The target is an allene oxide cyclase barrel-like domain-containing protein from bacteria.

Target sequence: MRRFLFFTRHTFVIAYALSIAACALEEPHTLITIADARVDKAQFIDTGESGDSVGDILAFDQPLLDTQKQKIGTNSGTCIRTRVGHSFQCQWTLSLEDGSIQVAGRELDQGASGISIVGGTGKYAGITGEMESVNNNDGTFTQTLRYWLR

Starting minibinder sequence: MEEKEIIQEIAKYIVEEANKRVREFAKSGENNEESVKEFFEKAYEELLKLLRKLAPENELSPEDEENLEDFIAYRLDYLKNKFLARLKREQ

Folding the sequences together gives this model.
Amino acid sequence: MRRFLFFTRHTFVIAYALSIAACALEEPHTLITIADARVDKAQFIDTGESGDSVGDILAFDQPLLDTQKQKIGTNSGTCIRTRVGHSFQCQWTLSLEDGSIQVAGRELDQGASGISIVGGTGKYAGITGEMESVNNNDGTFTQTLRYWLR
Amino acid sequence: MEEKEIIQEIAKYIVEEANKRVREFAKSGENNEESVKEFFEKAYEELLKLLRKLAPENELSPEDEENLEDFIAYRLDYLKNKFLARLKREQ
Repeated sequence: MRRFLFFTRHTFVIAYALSIAACALEEPHTLITIADARVDKAQFIDTGESGDSVGDILAFDQPLLDTQKQKIGTNSGTCIRTRVGHSFQCQWTLSLEDGSIQVAGRELDQGASGISIVGGTGKYAGITGEMESVNNNDGTFTQTLRYWLR
Repeated sequence: MEEKEIIQEIAKYIVEEANKRVREFAKSGENNEESVKEFFEKAYEELLKLLRKLAPENELSPEDEENLEDFIAYRLDYLKNKFLARLKREQ
């Protein structure tokens, strides 16, 4: 009885380990895009004092480029200022040839921000993953998506 | 990692200083576009001087200092466009 239970536990552990290993072998897709705010500047809805204030809204509808600077779609959405000098809360859509990717999260004023992929349409139906958004400080943002379909 | 936190704190401080200057300028009642542009040009020079003081004190690399200079320019352009848009709506 004790030897049978020990064997059963080892078999369960081996089967569990194989299941974990199979999941860890799936590589995400990578998509690198550049949002270009230089062409069409964001619109501002000033909700407070002059200068930067909590509750200020920016809305944008800007070209989305590939790494060769060719337009591949649009980058459109809104951000609300939640912490002056630090961050916005944002939601936007990357509209591409065969579908779209919806993203949302906290964008930092400086450096890299981790953004959630919250859904997709067309080719991107069933998308999961995350996006890194980097402010290049030249009016562009590098948006690197790492994702799975289904 | 510690360097990234220092850069974030410097950027935050610069934005707070920019915001303070914009609010003081707004109280002055100056409302013509040329005066606004001159104010933001002066603000840029003042914030660059501030960064040049902070950079050696925090041992910033030349690359990090250059990135913060670009950040100042980007941030002041943002605040200028926002200020000008507000003036147009009030007219």

All structures and binding effects described here come from computation, not from measurement.

## Mutant 1: K82Y

K82Y is expected to be a much weaker binder than the starting design, which serves as the first reference. Lys82, on the binder's third helix, lies against the target's Phe44, forms salt bridges with Asp46 and Asp56, and hydrogen-bonds to the Gly51 backbone. The mutant cannot be placed reliably on the target, so its contacts are unknown. A bulky, neutral ring is probably a poor substitute for a flexible cation in this acidic spot.

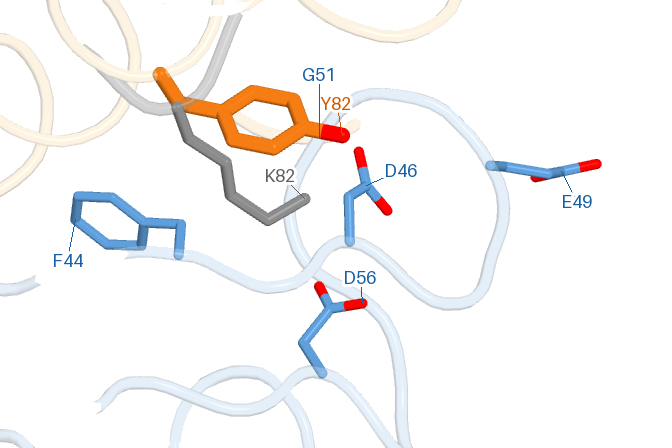
K82Y laid onto the reference pose near the target's Phe44, Asp46, Gly51 and Asp56, with the old side chain gray, the new one orange and target residues blue. In every panel, a dashed line is a polar contact in that particular model; only those that persist from model to model count as bonds in the text.

## Mutant 2: Y74I

Y74I is predicted to impair binding. In the reference, Tyr74 on helix 3 rests against the target's Asn137 and Gly139. No dependable binding mode emerges with isoleucine, whose shorter, branched side chain may be unable to cover the same surface as a flat ring. Tyr74 stays.

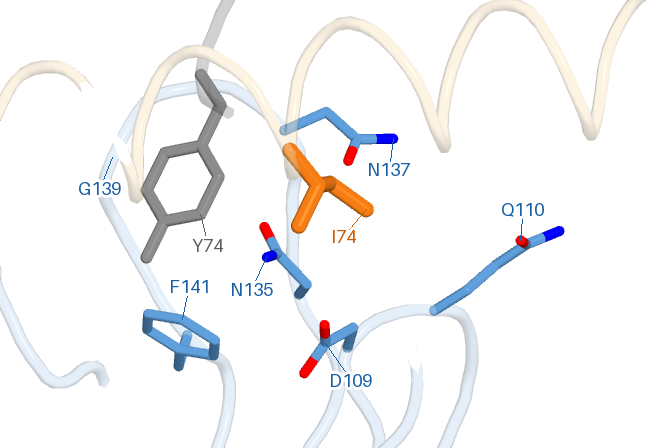
Y74I with the target's Asp109, Asn135, Asn137 and Gly139.

## Mutant 3: Y78R

The Y78R mutant ranks lower than the reference. Tyr78, one turn further along helix 3, leans on the target's Phe44. The arginine version has an uncertain pose, but a likely explanation is that this nonpolar surface suits an aromatic partner better than a charged one. The change is dropped.

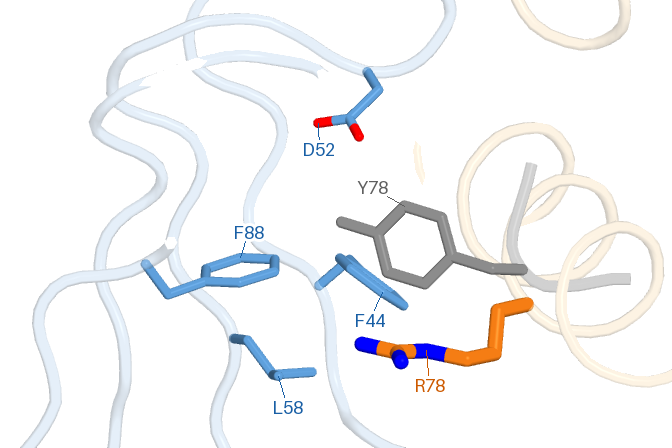
Y78R among the target's Phe44, Asp52, Leu58 and Phe88.

## Mutant 4: N67S

N67S is computed to be favorable and becomes the reference. Position 67, early in helix 3, is peripheral: asparagine only grazes the target's Asn137, and serine grazes Asn137 and Gln110. Elsewhere, the binder's Tyr78 gains contact with Phe88 and its Arg23 with Glu49, while its Asn19 and Val22 lose touch with Gly51. The binder may settle a little differently, but the serine's own contacts do not explain the gain.

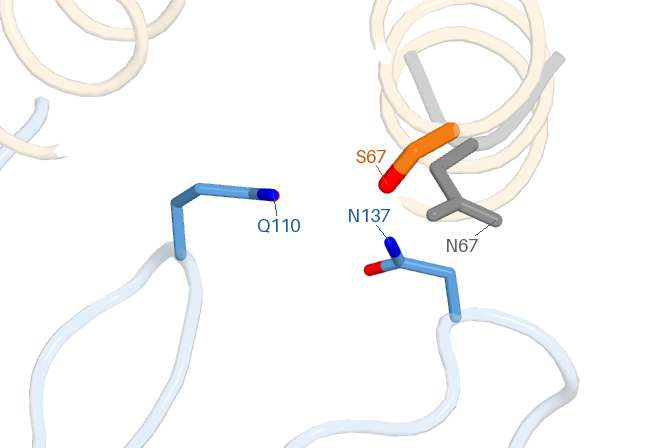
N67S beside the target's Gln110 and Asn137.

## Mutant 5: F71L

F71L is predicted to impair binding severely. The reference's Phe71, on helix 3, sits against the target's Asp109, Gln110 and Asn137. With leucine, the model finds no convincing placement for the binder. Since leucine is also hydrophobic, the size and flat face of the ring probably matter here. Phe71 is kept.

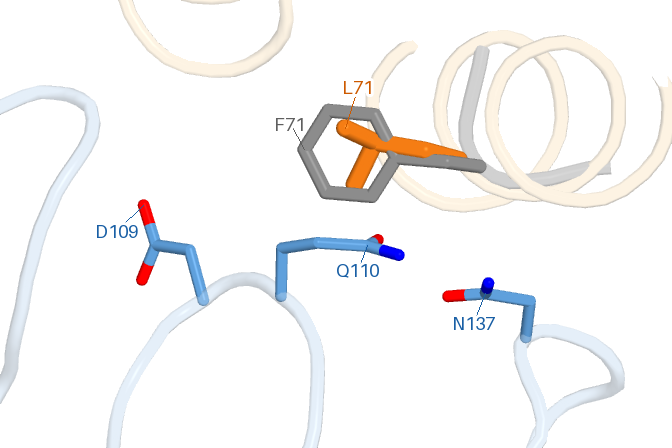
F71L laid onto the reference pose, with the target's Asp109, Gln110 and Asn137.

## Mutant 6: A26Q

With A26Q, the design is expected to be a far weaker binder. Ala26 on helix 1 makes only glancing contact with Ser50 in a target loop, and the mutant's pose is unresolved. Glutamine may crowd that loop or disturb the binder's own packing, though so light a contact cannot settle the cause. Alanine remains.

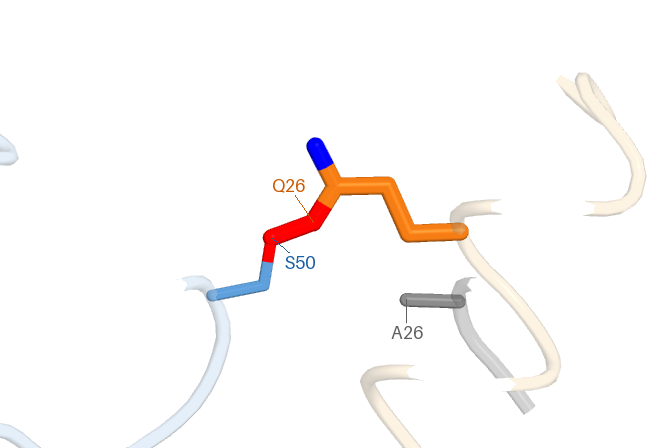
A26Q next to the target's Ser50.

## Mutant 7: R75Y

R75Y is predicted to improve binding greatly, and it is carried forward in the new reference. Arg75, in the middle of helix 3, forms a salt bridge with the target's Asp52 but also sits near the target's positively charged Arg81. Tyrosine keeps a polar link to Asp52 through a hydrogen bond, and lays its ring against Asp52 and Gly85. The gain plausibly comes from removing charge repulsion while adding close packing.

Nearby, the binder's Tyr78 now reaches Leu58 and its Lys82 presses against Gly51. These gains come with some losses, including the hydrogen bond from the binder's Arg23 to Ser53 and the contact of its Tyr74 with Asn137.

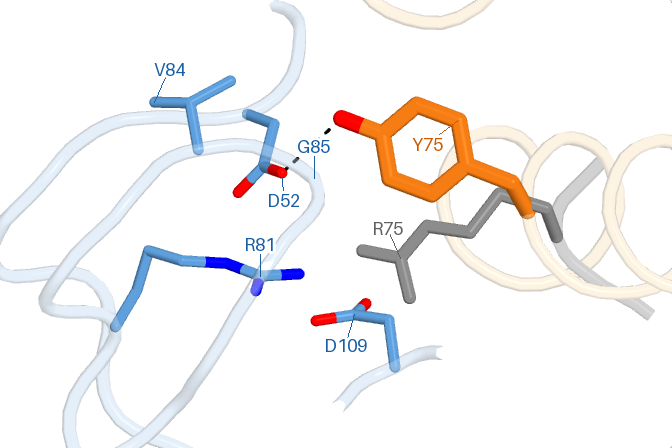
R75Y with the target's Asp52, Arg81, Gly85 and Asp109.

## Mutant 8: Y78E

Y78E ranks far below the reference and is not kept. The binder's Tyr78 by now covers a hydrophobic patch made of the target's Phe44, Leu58 and Phe88, whereas glutamate reaches only Phe44. The binder's Tyr75 also loses Gly85, and its Lys82 loses the salt bridge to Asp46. Both charges have now fared poorly at position 78, which suggests that the patch needs a large, uncharged side chain.

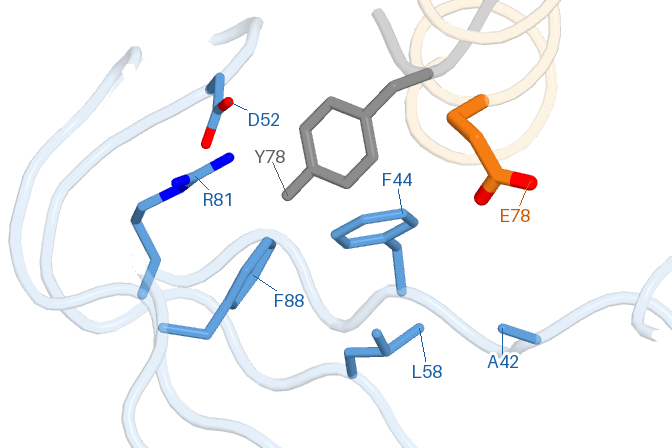
Y78E with the target's Phe44, Leu58, Arg81 and Phe88.

## Mutant 9: Y75K

Y75K is computed to be highly unfavorable. The binder's lysine forms salt bridges with the target's Asp52 and Asp109, but gives up the ring's packing against Asp52 and Gly85 and puts a positive charge back near Arg81. This echoes the original arginine: salt bridges at this position apparently do not make up for repulsion and lost packing. Tyr75 stays.

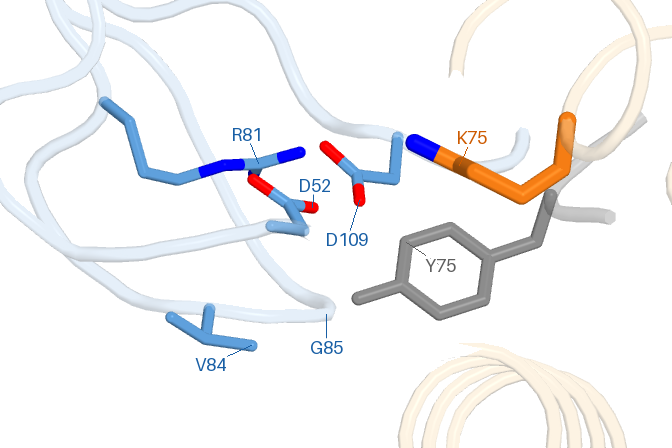
Y75K with the target's Asp52, Arg81, Gly85 and Asp109.

## Mutant 10: N19G

The N19G mutant is expected to be a much weaker binder, so the reference is unchanged. Asn19 on helix 1 hydrogen-bonds to the backbone of the target's Asp52, while glycine makes no lasting contact. The binder's Arg23 also loses its hydrogen bonds to the same loop, and its Tyr78 slips off Leu58. Losing the Asn19 bond probably loosens the hold on this loop, and glycine may destabilize the helix as well.

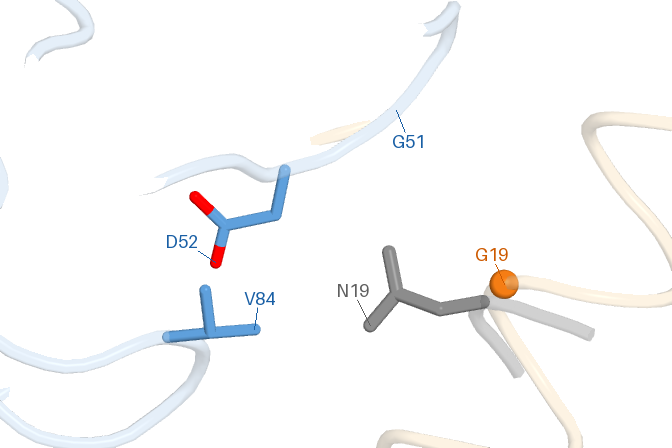
N19G near the target's Gly51, Asp52 and Val84.

## Mutant 11: R89K

R89K ranks about level with the reference and is not adopted. Near the end of helix 3, Arg89 hydrogen-bonds to the backbone of the target's Phe44, and lysine does the same. Either long, basic side chain seems able to serve at this edge of the interface.

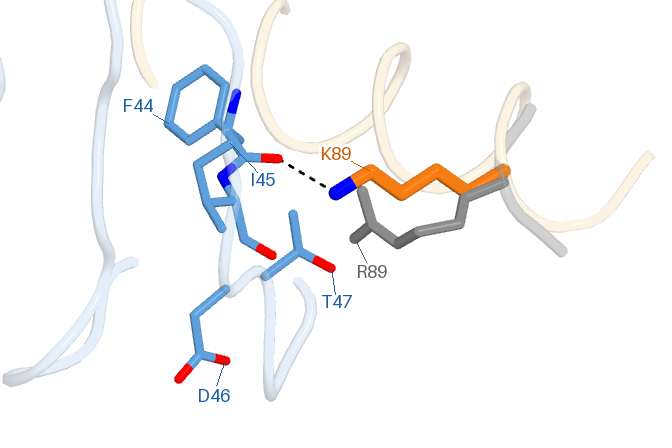
R89K alongside the target's Phe44, Ile45, Asp46 and Thr47.

## Mutant 12: D70G

D70G is predicted to improve binding and joins N67S and R75Y in the reference. Asp70 on helix 3 lies against the target's Asn137. Glycine scarcely reaches that residue, but the binder's Tyr74 regains its contact with it. Removing the side chain may let the ring settle closer, and shedding a negative charge may help against a target surface rich in acids.

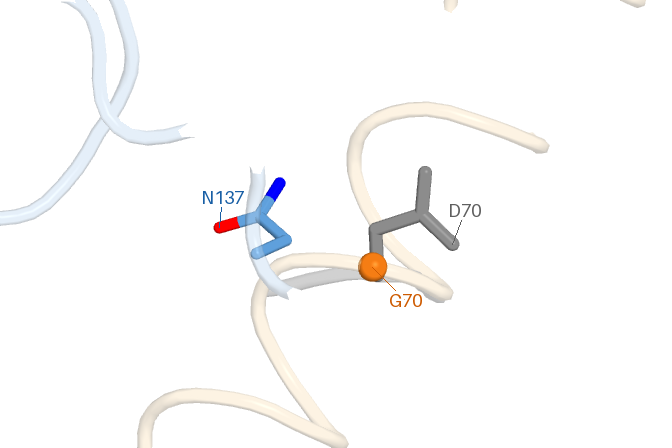
D70G beside the target's Asn137.

## Mutant 13: R89K

Tried on the reference that includes Gly70, R89K is again predicted to leave binding about the same. Here the binder's Arg89 both hydrogen-bonds to the Phe44 backbone and forms a salt bridge with the target's Asp46, while lysine only brushes Phe44. The binder's Lys82 and Arg86 also lose their salt bridges to Asp46, although Lys82 picks up Thr47 and Tyr78 picks up Asp52. The pairings with Asp46 therefore look replaceable. Arg89 is retained.

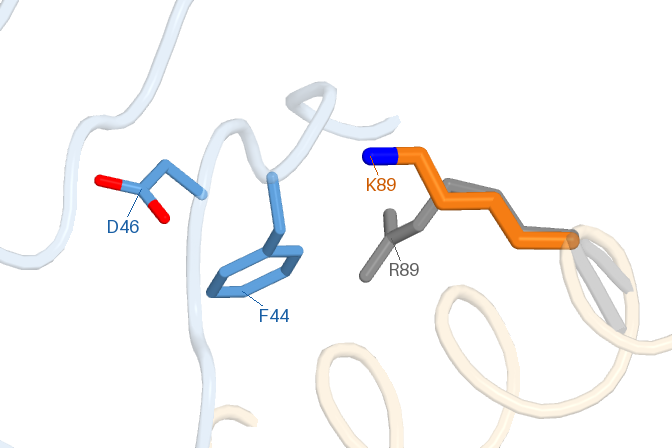
R89K with the target's Phe44 and Asp46.

## Mutant 14: R23H

R23H is computed to be roughly neutral, and the reference stands. Arg23 on helix 1 hydrogen-bonds to the backbones of the target's Ser50 and Asp52, whereas histidine has no persistent contact. Those bonds seem to add little, perhaps because water can satisfy them about as well. Their loss is thus unlikely to be the main trouble with N19G.

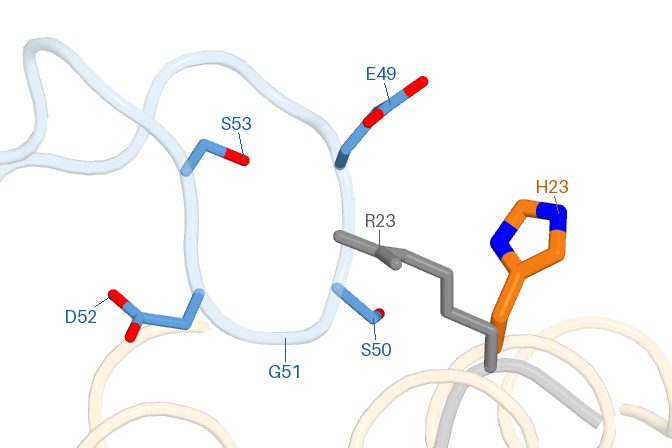
R23H next to the target loop running from Glu49 to Ser53.

## Mutant 15: S67N

S67N, which restores the starting residue, ranks about the same as the reference. Serine and asparagine both just skim the target's Asn137, and the mutant lacks the distant salt bridge between the binder's Arg86 and Asp46. The earlier advantage of serine is not evident once Tyr75 and Gly70 are present, so it may depend on context. Ser67 is kept.

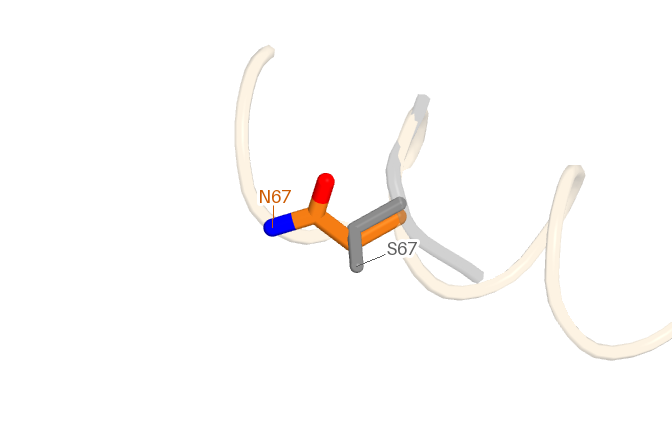
S67N, with no target residue close enough to be drawn.

## Mutant 16: N19D

N19D is expected to be a weaker binder and is set aside. Aspartate keeps the hydrogen bond that the binder's Asn19 makes to the backbone of the target's Asp52. The binder's Phe71 and Tyr74 even gain contacts with Asp109, and its Tyr78 gains a hydrogen bond to Asp52. Because the side chain's shape is nearly unchanged, the likely cost is a negative charge placed beside the acidic Asp52.

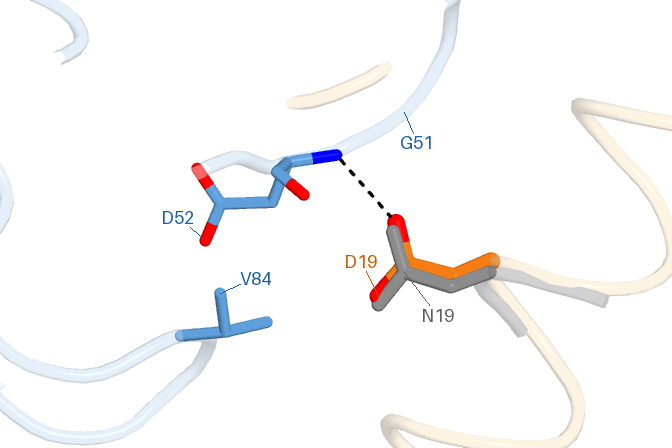
N19D near the target's Gly51, Asp52 and Val84.

## Mutant 17: L68V

L68V makes no appreciable difference to predicted binding, and leucine stays. Leu68 on helix 3 is only just within reach of the target's Gln110, and the shorter valine makes no consistent contact. Elsewhere, the binder's Lys82 adds contact with Asp46. Position 68 appears to contribute little to the interface.

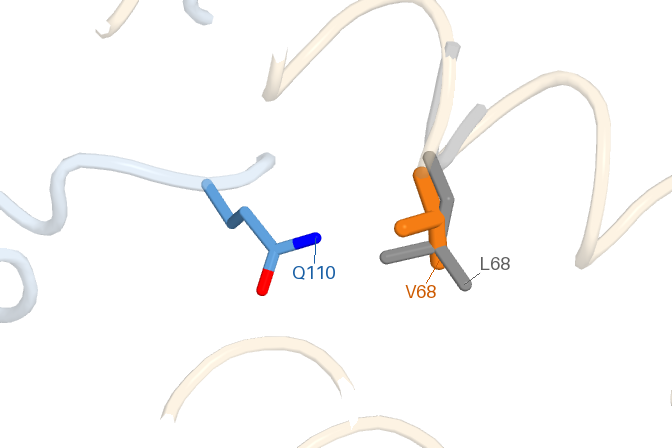
L68V beside the target's Gln110.

## Mutant 18: N19Y

N19Y is computed to be strongly unfavorable and is not carried forward. Tyrosine loses the hydrogen bond from the binder's Asn19 to the target's Asp52 backbone and makes only a faint contact with that residue. Together with glycine and aspartate, this suggests that the site calls for a compact, neutral side chain that can hydrogen-bond.

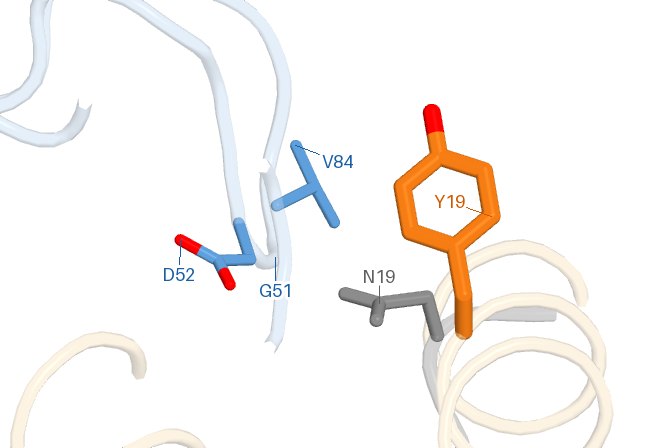
N19Y near the target's Gly51, Asp52 and Val84.

## Final design

The best design overall combines N67S/D70G/R75Y. It is expected to be a much stronger binder than the starting design, and its interface is modelled with confidence.

Final sequence: MEEKEIIQEIAKYIVEEANKRVREFAKSGENNEESVKEFFEKAYEELLKLLRKLAPENELSPEDEESLEGFIAYYLDYLKNKFLARLKREQ

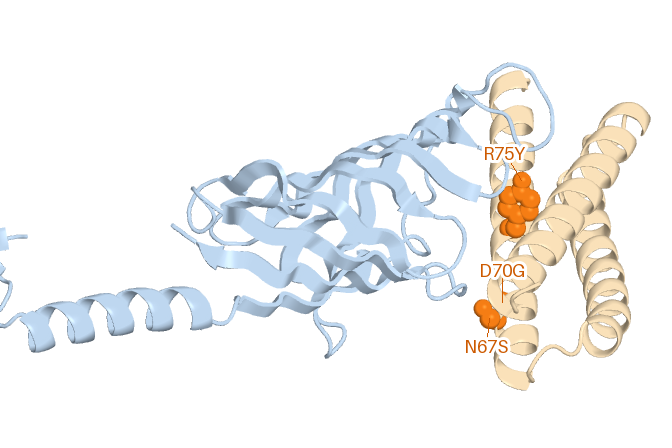
The whole final complex, with the target pale blue, the binder pale orange and the side chains that differ from the start as orange spheres.

## What the target wants

The predictions favor a row of aromatic residues along binder helix 3: Phe71 against the target's Gln110, Tyr74 against Asp109, Asn135 and Asn137, Tyr75 against Asp52 and Gly85, and Tyr78 over Phe44, Leu58 and Phe88. Beyond the rings, they favor Lys82 reaching into the acidic site around Asp46 and Asp56. On helix 1, they favor a neutral Asn19 bonded to the Asp52 backbone and a small residue at 26. Glycine is preferred to aspartate at 70, while positions 23, 67, 68 and 89 tolerate the alternatives tried.

The computed results argue against aliphatic replacements for the rings at 71 and 74, either charge at 78, and a bulky aromatic at 82. They also disfavor glycine, an acid or a large ring at 19, and a positive charge at 75, where the target's Arg81 is close by even though salt bridges are available.